# Editing an antibody interface on an acetyltransferase domain

The target is a maltose acetyltransferase domain-containing protein from Salinivibrio. The binder is an antibody Fv, with each chain numbered sequentially.

Target sequence: MTEFEKMQRGLPYCPADQELTLFRYAARRLCQQFNRLDPEDASSLNIVTTKLFAHIGDNVEIDAPFFCHYGMNIGIGSNVSVGPNCTILDGAHVSVGDNVSIGPTLGSIPRAIAYYR

Starting binder, heavy chain then light chain: VH: EVQLVESGGGLVQPGGSLRLSCAASGFTFSDLFMHWVRQAPGKGLEWVASISTEYDYTSYADSVKGRFTISADTSKNTAYLQMNSLRAEDTAVYYCARDDDDQIYILWAIYLAYWGQGTLVTVSS VL: DIQMTQSPSSLSASVGDRVTITCRASQSIYSKSLAWYQQKPGKAPKLLIYSTSTLQSGVPSRFSGSRSGTDFTLTISSLQPEDFATYYCQQSYRLLVLTFGQGTKVELK

The two are predicted to dock like this:
């Protein structure tokens, strides 16, 4: 069983594995591109987030900067708003449900914050 | 605009060797992210090997592991498939293929947008 | 390793028929990792659909893709003469590892 397969099954795994390391490099490059794009360039932002995440629904807004380890372990529903400075360390599967708002730390909108424990 | 041209196919005896080339043109990235897919006569598609020069990573189907070597020369935009210890079951049309060259590629979600014309390899006594 | 099983292996249909082809993965895969190809005799395969349901540029809207669990479906809503071909599903699950289904031949009835 590869370390990637262990990660996908929720088993203990070695993050230093070469395959997992290359997946993290690819995700980091996508996050860097997302964070450098013009915030008004909705089509380019959508292309990057669609590539980054395992699933992303409709009407999703994510404000830069954003960071994650893999992206492939993250599923995002529809009608989701994510404020700036969000980091998701998706060493396991993480789901963000529909109609979720994740605000800045000092935000005044106490909507649901969803992640897979 | 992206074109892939295979060459190097032909007739070879069992146990012999052959090198295929895939010349690529029309892309704007420096990475040669290339795949070889073969099709035996009357049969389906079989993935053979993949290379990413940017990540310095190669992968092979179990059926060819240890006998075939994929490589690339980025200065020539060319990928190669060195086929050694050839067997009758290696007889096939060999295609090179790749994804879209103007996108940040995803290492776990590959789709083959561009294909060459194929080159025939026949392994026969 | 992941196996992709296509059904049916062949079918006969008339122009105008609705055609459905199924590809079953041996375990759960990401929707993003599934693609469909069309191949005519003597020609290289042509990408039709990627990420389960996204049409490649230039592909007619009569083609569609969908998913239910580990079953992935290619649908041709109204078969045209140029659609008589062999169709393959393909997945990419691990770093640079690809697997094709065995193919489904669509023939004129």
């Amino acid at each position: 069983m590869t370390e990637f397969e262990k990660m996908q099954r929720g088993l203990p795994y070695c993050p230093a594995d070469q395959e997992l390391t290359l997946f993290r490099y690819a995700a980091r490059r996508l996050c860097q591109q997302f964070n450098r794009l013009d915030p008004e360039d909705a089509s380019s932002l959508n292309i990057v987030t669609t590539k980054l995440f395992a699933h992303i629904g409709d009407n999703v807004e994510i404000d830069a900067p954003f960071f994650c380890h893999y992206g492939m372990n993250i599923g995002i529903g529809s009608n989701v708003s994510v404020g700036p400075n969000c980091t998701i360390l998706d060493g396991a599967h993480v789901s963000v449900g529909d109609n979720v708002s994740i605000g800045p730390t000092l935000g005044s909108i106490p909507r649901a914050i969803a992640y897979y424990r | 605009e992206v074109q892939l041209v295979e060459s190097g196919g032909g007739l070879v005896q069992p146990g012999g060797s052959l090198r295929l080339s895939c010349a690529a043109s029309g892309f704007t990235f420096s990475d040669l992210f290339m795949h070889w897919v073969r099709q035996a006569p009357g049969k389906g598609l079989e993935w053979v090997a993949s290379i990413s020069t940017e990540y310095d990573y190669t992968s092979y189907a179990d059926s060819v592991k240890g006998r075939f070597t994929i490589s690339a020369d980025t200065s020539k935009n060319t990928a190669y498939l060195q086929m050694n210890s050839l067997r009758a079951e290696d007889t096939a049309v060999y295609y090179c293929a790749r994804d879209d060259d103007d996108q940040i590629y995803i290492l776990w979600a590959i789709y083959l947008a561009y294909w060459g014309q194929g080159t025939l390899v026949t392994v026969s006594s | 390793d992941i196996q992709m099983t296509q059904s049916p292996s062949s079918l006969s249909a008339s122009v105008g028929d609705r055609v459905t082809i199924t590809c079953r993965a041996s375990q759960s895969i990401y929707s993003k990792s599934l693609a469909w190809y069309q191949q005519k005799p003597g020609k290289a395969p042509k990408l039709l659909i990627y990420s389960t349901s996204t049409l490649q540029s230039g592909v007619p809207s009569r083609f569609s893709g969908s998913r239910s669990g580990t079953d992935f479906t290619l649908t041709i809503s109204s078969l045209q003469p140029e659609d008589f071909a062999t169709y393959y599903c393909q997945q990419s699950y691990r770093l640079l590892v690809l697997t094709f289904g065995q193919g489904t031949k669509v023939e004129l009835k």

Every structure and every gain, loss or neutral result described here is a computational estimate, not a measurement.

## Step 1: heavy-chain leucine 107 to valine, light-chain leucine 95 to tyrosine

This step combined heavy-chain leucine 107 to valine with light-chain leucine 95 to tyrosine. Predicted affinity fell far below that of the starting design, which remained the working design.

Heavy-chain Leu107, in CDR-H3, had packed against target Leu22, Phe23 and Ala26. Light-chain Leu95, in CDR-L3, had packed against target Glu19, Leu22 and Phe23, while its backbone hydrogen-bonded to Glu19. Neither replacement could be placed reliably in the model. Valine is shorter than leucine and tyrosine is bulkier, so a poorer fit in this greasy patch is a reasonable inference, but the two edits cannot be separated.

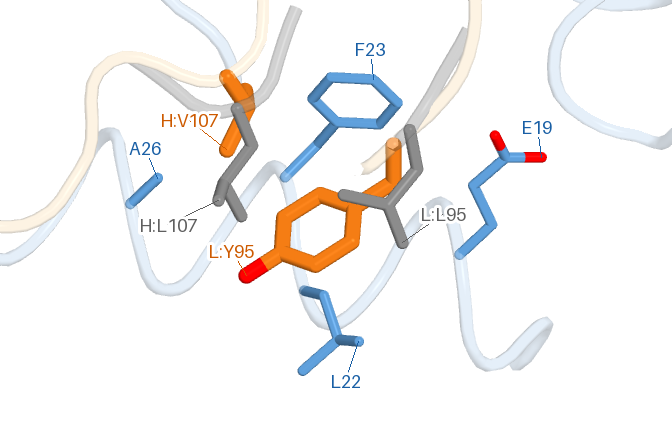
Light-chain leucine 95 to tyrosine and heavy-chain leucine 107 to valine near target Glu19, Leu22, Phe23 and Ala26, with old side chains gray, new ones orange and target residues blue. Only one of the repeated predictions is pictured each time, with dashes for its possible hydrogen bonds; the text goes by what most predictions agree on, which may be fewer bonds.

## Step 2: heavy-chain isoleucine 106 to proline, light-chain tyrosine 30 to serine, light-chain tyrosine 93 to phenylalanine

The edits were heavy-chain isoleucine 106 to proline, light-chain tyrosine 30 to serine and light-chain tyrosine 93 to phenylalanine. The binder was predicted to be tighter than the working design, and all three edits were carried forward.

Light-chain Tyr30, in CDR-L1, had packed on target Gln8, Ala54 and Met72 and hydrogen-bonded to Gln8, Asn73 and the backbone of Met72. Ser30 kept only a marginal contact with Ala54. Heavy-chain Tyr55 also lost its hydrogen bond to target Arg29. Against these losses, Pro106 touched target Leu30 as well as Lys51, and light-chain Phe93 packed on Gln8 as well as Phe4. The more hydrophobic phenylalanine may have suited Phe4, though the contacts do not fully explain the gain.

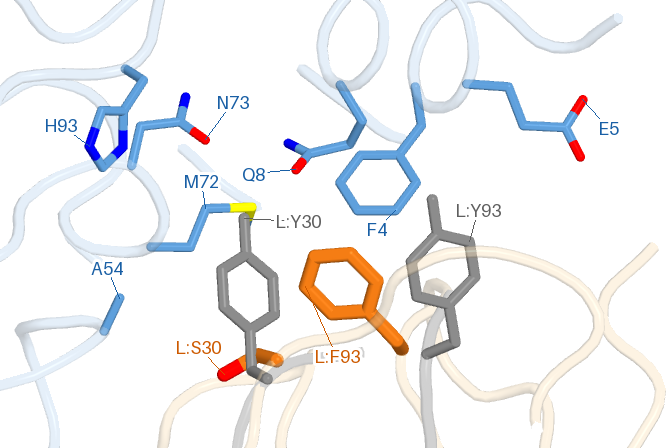
Light-chain tyrosine 30 to serine and tyrosine 93 to phenylalanine, with target Phe4, Gln8, Ala54, Met72 and Asn73 among the residues drawn.

## Step 3: heavy-chain tyrosine 57 to asparagine, light-chain arginine 94 to asparagine, light-chain leucine 95 to tryptophan

Here heavy-chain tyrosine 57 became asparagine, light-chain arginine 94 became asparagine and light-chain leucine 95 became tryptophan. The complex was modelled as far less stable, and the working design was unchanged.

Heavy-chain Tyr57, in CDR-H2, had packed on target Gln18 and Leu22. Light-chain Arg94 had packed on Thr2 and formed a salt bridge with Glu19, next to the contacts of Leu95. The model gave no dependable position for any of the three new residues. Neutral asparagine cannot replace arginine's charge pairing with Glu19, which probably contributed, but the share of each edit is unknown.

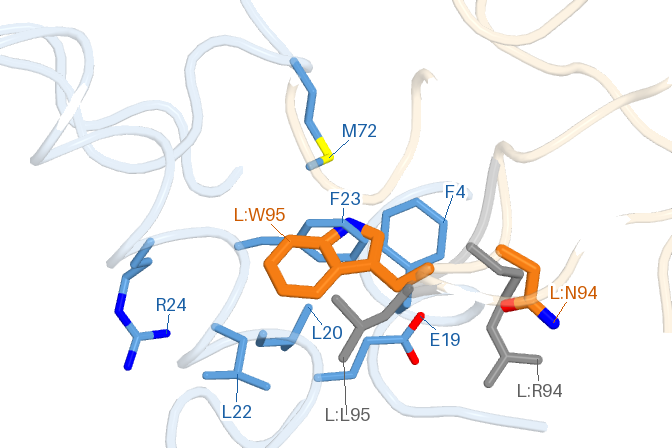
Light-chain leucine 95 to tryptophan and arginine 94 to asparagine, laid onto the earlier design's pose near target Phe4, Glu19, Leu22, Phe23 and Met72.

## Step 4: heavy-chain tyrosine 57 to methionine, heavy-chain isoleucine 104 to arginine, light-chain lysine 32 to proline

The edits were heavy-chain tyrosine 57 to methionine, heavy-chain isoleucine 104 to arginine and light-chain lysine 32 to proline. Predicted affinity was greatly diminished, so none was kept.

Heavy-chain Ile104, in CDR-H3, had packed on target Arg29 and Leu30. Light-chain Lys32, in CDR-L1, had used its side chain to hydrogen-bond to the backbones of target Thr50 and Phe53. None of the replacements settled into a trustworthy position. Placing a positive arginine where isoleucine had met target Arg29 plausibly brought like charges together, and proline cannot supply lysine's side-chain hydrogen bonds.

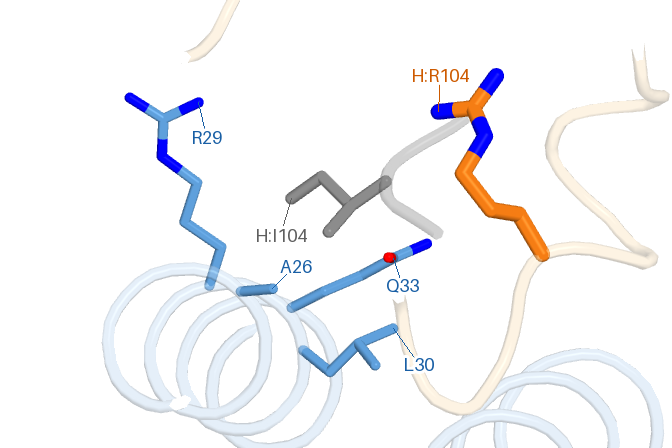
Heavy-chain isoleucine 104 to arginine, laid onto the earlier design's pose near target Ala26, Arg29, Leu30 and Gln33.

## Step 5: heavy-chain isoleucine 104 to glutamine, light-chain phenylalanine 93 to tyrosine, light-chain leucine 95 to isoleucine

This step changed heavy-chain isoleucine 104 to glutamine, light-chain phenylalanine 93 to tyrosine and light-chain leucine 95 to isoleucine. The binder was expected to be much looser than the working design, which stood.

Gln104 made only marginal contacts with target Leu30, Gln33 and Lys51. Light-chain Tyr93 still packed on Phe4, reached Met72 and gained a hydrogen bond to Gln8. Light-chain Ile95 reproduced every listed contact of Leu95, including the backbone hydrogen bond to Glu19. Polar glutamine may have been a poor neighbor for Leu30, but the light-chain contacts do not account for so large a drop.

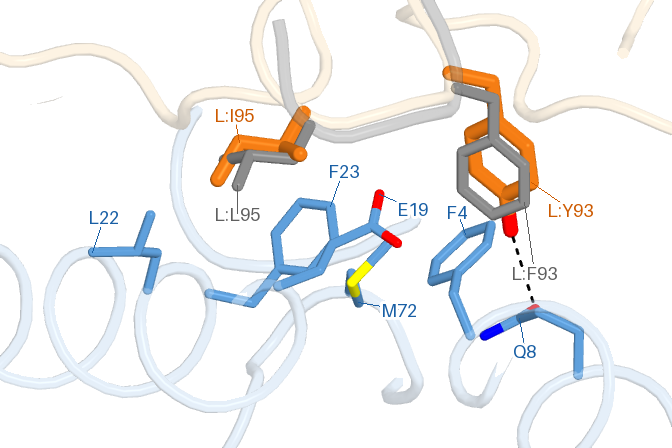
Light-chain leucine 95 to isoleucine and phenylalanine 93 to tyrosine near target Phe4, Gln8, Glu19, Leu22, Phe23 and Met72.

## Step 6: heavy-chain tyrosine 55 to lysine, heavy-chain glutamine 103 to isoleucine, heavy-chain isoleucine 104 to tyrosine

Three heavy-chain residues changed: tyrosine 55 to lysine, glutamine 103 to isoleucine and isoleucine 104 to tyrosine. The complex was predicted to be far less stable, and the edits were dropped.

In the working design, heavy-chain Tyr55 packed on target Leu22, Tyr25, Ala26 and Arg29, while Gln103 hydrogen-bonded to Lys51. All three new side chains were left without a reliable placement. Lysine at 55 would have put a positive charge near Arg29, and isoleucine at 103 could not offer a side-chain hydrogen bond to Lys51. Either could have hurt, and the step does not say which did.

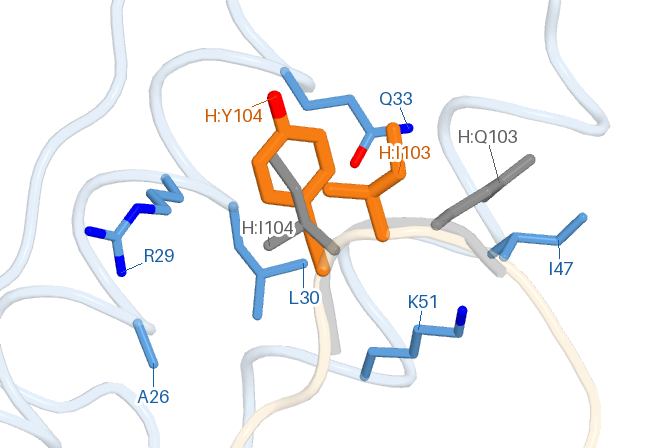
Heavy-chain isoleucine 104 to tyrosine and glutamine 103 to isoleucine near target Ala26, Arg29, Leu30, Gln33 and Lys51.

## Step 7: heavy-chain tyrosine 57 to lysine, heavy-chain aspartate 101 to threonine

The edits were heavy-chain tyrosine 57 to lysine and heavy-chain aspartate 101 to threonine. Affinity was predicted to be lower than the working design's, a plain loss rather than a large one, and neither edit was retained.

Lys57 still packed on target Leu22 but no longer on Gln18, and neighboring Tyr55 lost its own contact with Leu22. Asp101, in CDR-H3, had formed a salt bridge with target Lys51; Thr101 only grazed that residue. Threonine carries no charge, so the lost salt bridge is a likely contributor.

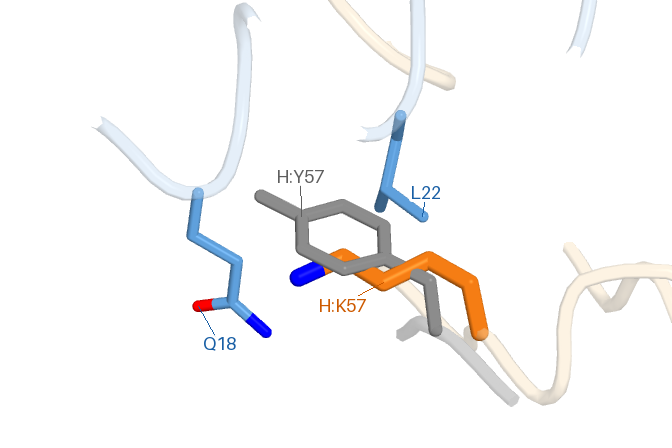
Heavy-chain tyrosine 57 to lysine near target Gln18 and Leu22.

## Step 8: heavy-chain isoleucine 104 to aspartate, heavy-chain tryptophan 108 to arginine

This step paired heavy-chain isoleucine 104 to aspartate with heavy-chain tryptophan 108 to arginine. The binder was predicted to be far looser, leaving the working design in place.

Heavy-chain Trp108, in CDR-H3, had packed on target Phe23, Phe53 and Met72, a strongly hydrophobic group. Neither Arg108 nor Asp104 was positioned with confidence. Arginine lacks tryptophan's broad aromatic surface and carries a charge, which probably suited these neighbors poorly, although the edit at 104 may have contributed too.

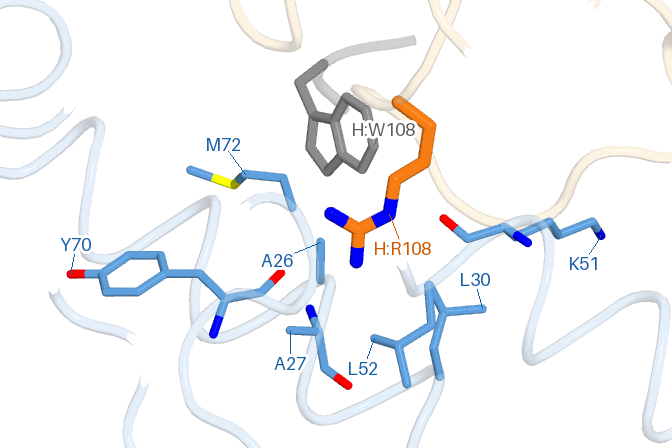
Heavy-chain tryptophan 108 to arginine, with target Ala26, Leu30, Lys51, Leu52 and Met72 among the residues drawn.

## Step 9: heavy-chain tyrosine 57 to tryptophan, heavy-chain leucine 107 to proline

Heavy-chain tyrosine 57 became tryptophan and heavy-chain leucine 107 became proline. The complex was modelled as much less stable, and the working design did not change.

Tyr57 had covered target Gln18 and Leu22, and Leu107 had covered Leu22, Phe23 and Ala26. Both new residues lacked a dependable pose. Proline is more compact and rigid than leucine, so it may have filled the hydrophobic patch less well; the effect of the larger ring at 57 cannot be told apart.

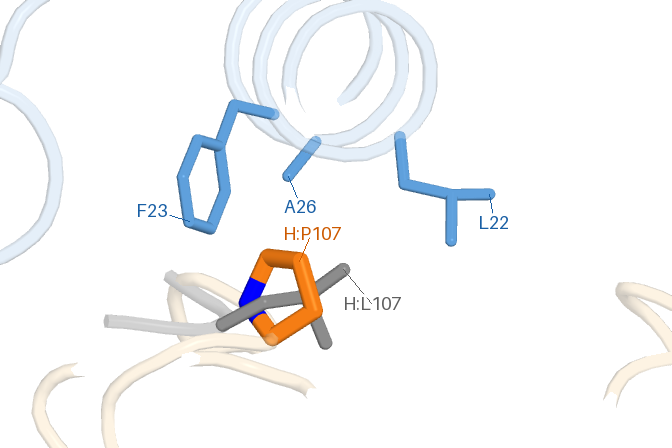
Heavy-chain leucine 107 to proline near target Leu22, Phe23 and Ala26.

## Step 10: heavy-chain leucine 107 to phenylalanine, light-chain arginine 94 to lysine

The edits were heavy-chain leucine 107 to phenylalanine and light-chain arginine 94 to lysine. Predicted affinity dropped sharply, and both were discarded.

Phe107 kept the packing on target Leu22, Phe23 and Ala26. Around it, however, heavy-chain Tyr57 lost Gln18, Pro106 lost Leu30 and Trp108 lost Phe53. Light-chain Lys94 kept arginine's positive charge but not its salt bridge with Glu19, making only faint contacts. Phenylalanine's extra bulk may have disturbed the surrounding fit, with the lost salt bridge adding to the damage.

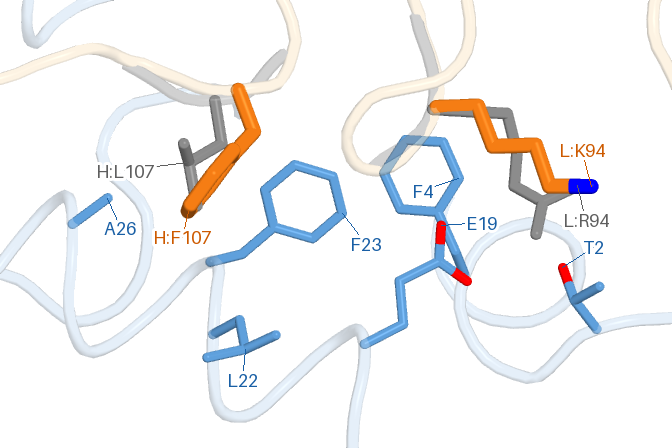
Heavy-chain leucine 107 to phenylalanine and light-chain arginine 94 to lysine near target Thr2, Phe4, Glu19, Leu22, Phe23 and Ala26.

## Step 11: light-chain serine 30 to asparagine, light-chain serine 31 to glutamate

Two neighboring CDR-L1 residues changed: light-chain serine 30 to asparagine and serine 31 to glutamate. The binder was predicted to be tighter, and both edits joined the working design.

Ser30 had made only a slight contact with target Ala54. Asn30 packed on Ala54 and its side chain hydrogen-bonded to that residue's backbone. Ser31 had made no lasting contact, whereas Glu31 came weakly within reach of target His55. Heavy-chain Pro106 lost its packing on Leu30 and Lys51. The longer, polar asparagine probably helped by making the new hydrogen bond, though the pair was tested together.

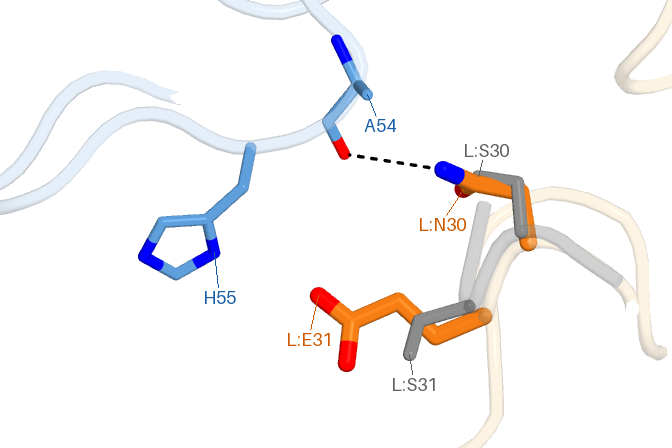
Light-chain serine 30 to asparagine and serine 31 to glutamate near target Ala54 and His55.

## Step 12: heavy-chain tyrosine 55 to phenylalanine, heavy-chain leucine 107 to glycine, light-chain phenylalanine 93 to tyrosine

The edits were heavy-chain tyrosine 55 to phenylalanine, heavy-chain leucine 107 to glycine and light-chain phenylalanine 93 to tyrosine. The complex was predicted to be far less stable, so the working design stayed as it was.

Heavy-chain Phe55 kept target Leu22 and Arg29 but lost Tyr25 and Ala26. Gly107 barely reached Phe23. Light-chain Tyr93 gained a hydrogen bond to Gln8 but gave up Met72, while light-chain Lys32 gained packing on Ala54. Glycine has no side chain to fill leucine's place, a likely part of the loss, but this combination cannot settle the value of Phe55.

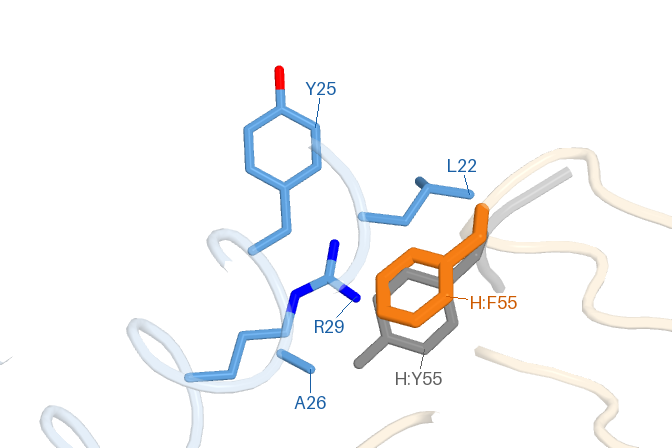
Heavy-chain tyrosine 55 to phenylalanine near target Leu22, Tyr25, Ala26 and Arg29.

## Step 13: heavy-chain tyrosine 55 to tryptophan, light-chain asparagine 30 to aspartate

This step joined heavy-chain tyrosine 55 to tryptophan with light-chain asparagine 30 to aspartate. Affinity was predicted to be much weaker than the working design's, and neither edit was adopted.

Trp55 packed on the same target residues as Tyr55: Leu22, Tyr25, Ala26 and Arg29. Asp30 still packed on Ala54 but lost the hydrogen bond to its backbone. Elsewhere, heavy-chain Pro106 regained Lys51 and Ile104 lost Leu30. The missing hydrogen bond may have contributed, but the contacts do not explain the size of the fall.

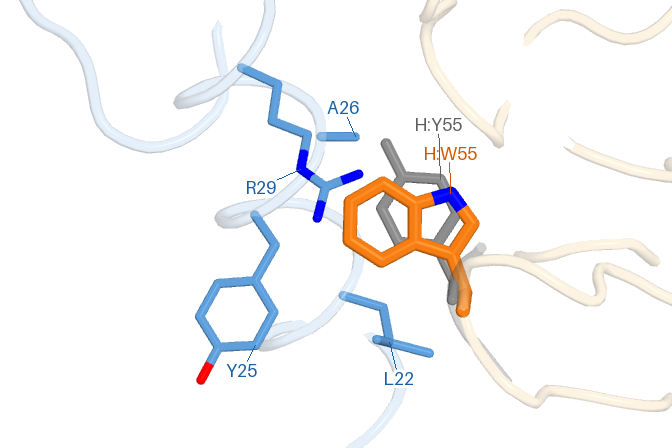
Heavy-chain tyrosine 55 to tryptophan near target Leu22, Tyr25, Ala26 and Arg29.

## Step 14: heavy-chain tyrosine 55 to phenylalanine, heavy-chain isoleucine 104 to glycine, heavy-chain proline 106 to valine

Three heavy-chain edits came together: tyrosine 55 to phenylalanine, isoleucine 104 to glycine and proline 106 to valine. The binder was predicted to be tighter, and all three were carried forward.

Phe55 preserved the packing on target Leu22, Tyr25, Ala26 and Arg29. Gly104 gave up Ile104's packing on Arg29, Leu30 and Gln33 and its backbone hydrogen bond to Lys51. Val106 packed on Lys51, which Pro106 had only brushed, and light-chain Lys32 gained a hydrogen bond to the backbone of Lys51. These new contacts may have offset the losses at 104, but no single edit can be credited.

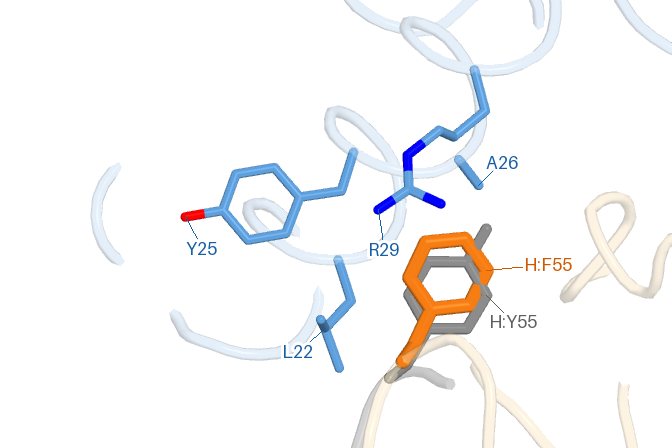
Heavy-chain tyrosine 55 to phenylalanine near target Leu22, Tyr25, Ala26 and Arg29.

## Step 15: heavy-chain aspartate 101 to glutamine, light-chain phenylalanine 93 to tyrosine

The edits were heavy-chain aspartate 101 to glutamine and light-chain phenylalanine 93 to tyrosine. The complex was predicted to be less stable, a plain loss, and the working design was kept.

Gln101 made no lasting contact, so the salt bridge between Asp101 and target Lys51 disappeared. Light-chain Tyr93 kept its packing on Phe4 and Met72 and hydrogen-bonded to Gln8. Neutral glutamine could not replace the charge pairing, which is the likelier source of the loss, though the tyrosine was not tested alone.

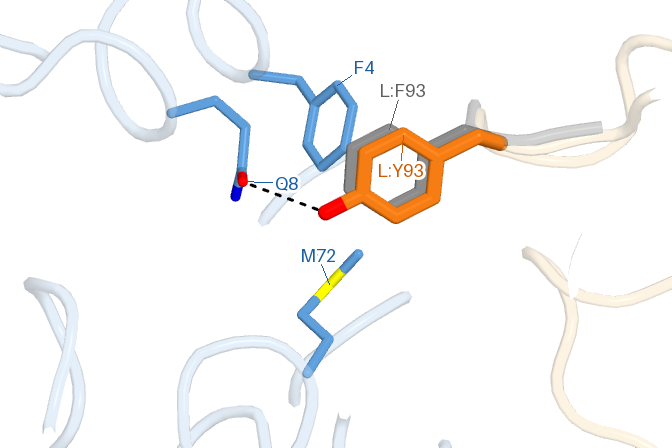
Light-chain phenylalanine 93 to tyrosine near target Phe4, Gln8 and Met72.

## The final design

The overall best was the design from step 14, predicted to be far better than the start. It carried heavy-chain Phe55, Gly104 and Val106, and light-chain Asn30, Glu31 and Phe93.

Final binder, heavy chain then light chain: VH: EVQLVESGGGLVQPGGSLRLSCAASGFTFSDLFMHWVRQAPGKGLEWVASISTEFDYTSYADSVKGRFTISADTSKNTAYLQMNSLRAEDTAVYYCARDDDDQGYVLWAIYLAYWGQGTLVTVSS VL: DIQMTQSPSSLSASVGDRVTITCRASQSINEKSLAWYQQKPGKAPKLLIYSTSTLQSGVPSRFSGSRSGTDFTLTISSLQPEDFATYYCQQSFRLLVLTFGQGTKVELK

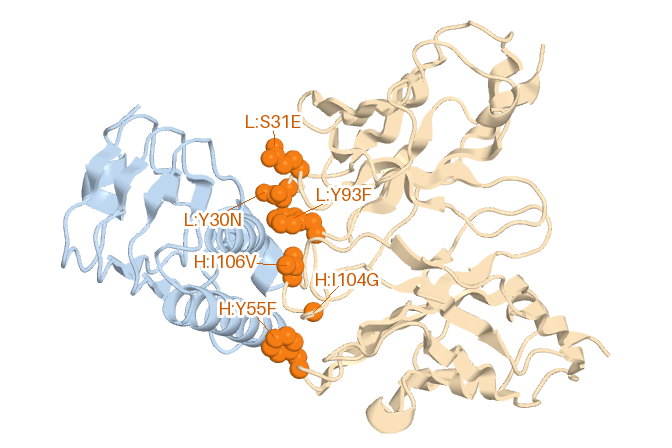
The whole final complex, with the target pale blue, the binder pale orange and the side chains that differ from the start shown as orange spheres.

## What this target wants from a binder

The predictions favored a hydrophobic center flanked by charge pairs. Toward target Leu22, Phe23 and Ala26, they favored leucine at heavy-chain 107 and light-chain 95; every substitution tried at either position came in a losing combination. Heavy-chain Trp108 suited Phe23 and Met72, and arginine there looked unwise. Tyrosine at heavy-chain 57 also outlasted every alternative. At heavy-chain 55 an aromatic residue fitted, with phenylalanine in the best design, though it had also appeared in a losing set.

At the edges, the predictions favored keeping heavy-chain Asp101 opposite target Lys51 and light-chain Arg94 opposite Glu19. Light-chain Lys32 was worth keeping for its hydrogen bonds to target backbone, and Asn30 for its bond to Ala54's backbone. Glu31 hydrogen-bonded to His55 in the final model. Light-chain Phe93 was preferred to tyrosine in every combination tested, despite tyrosine's hydrogen bond to Gln8.

Heavy-chain 104 called for restraint: arginine, glutamine, tyrosine and aspartate all appeared in losing sets, while glycine appeared in a winning one. Valine at 106 accompanied that gain. Because every step combined edits, these remain preferences to test singly, not settled rules.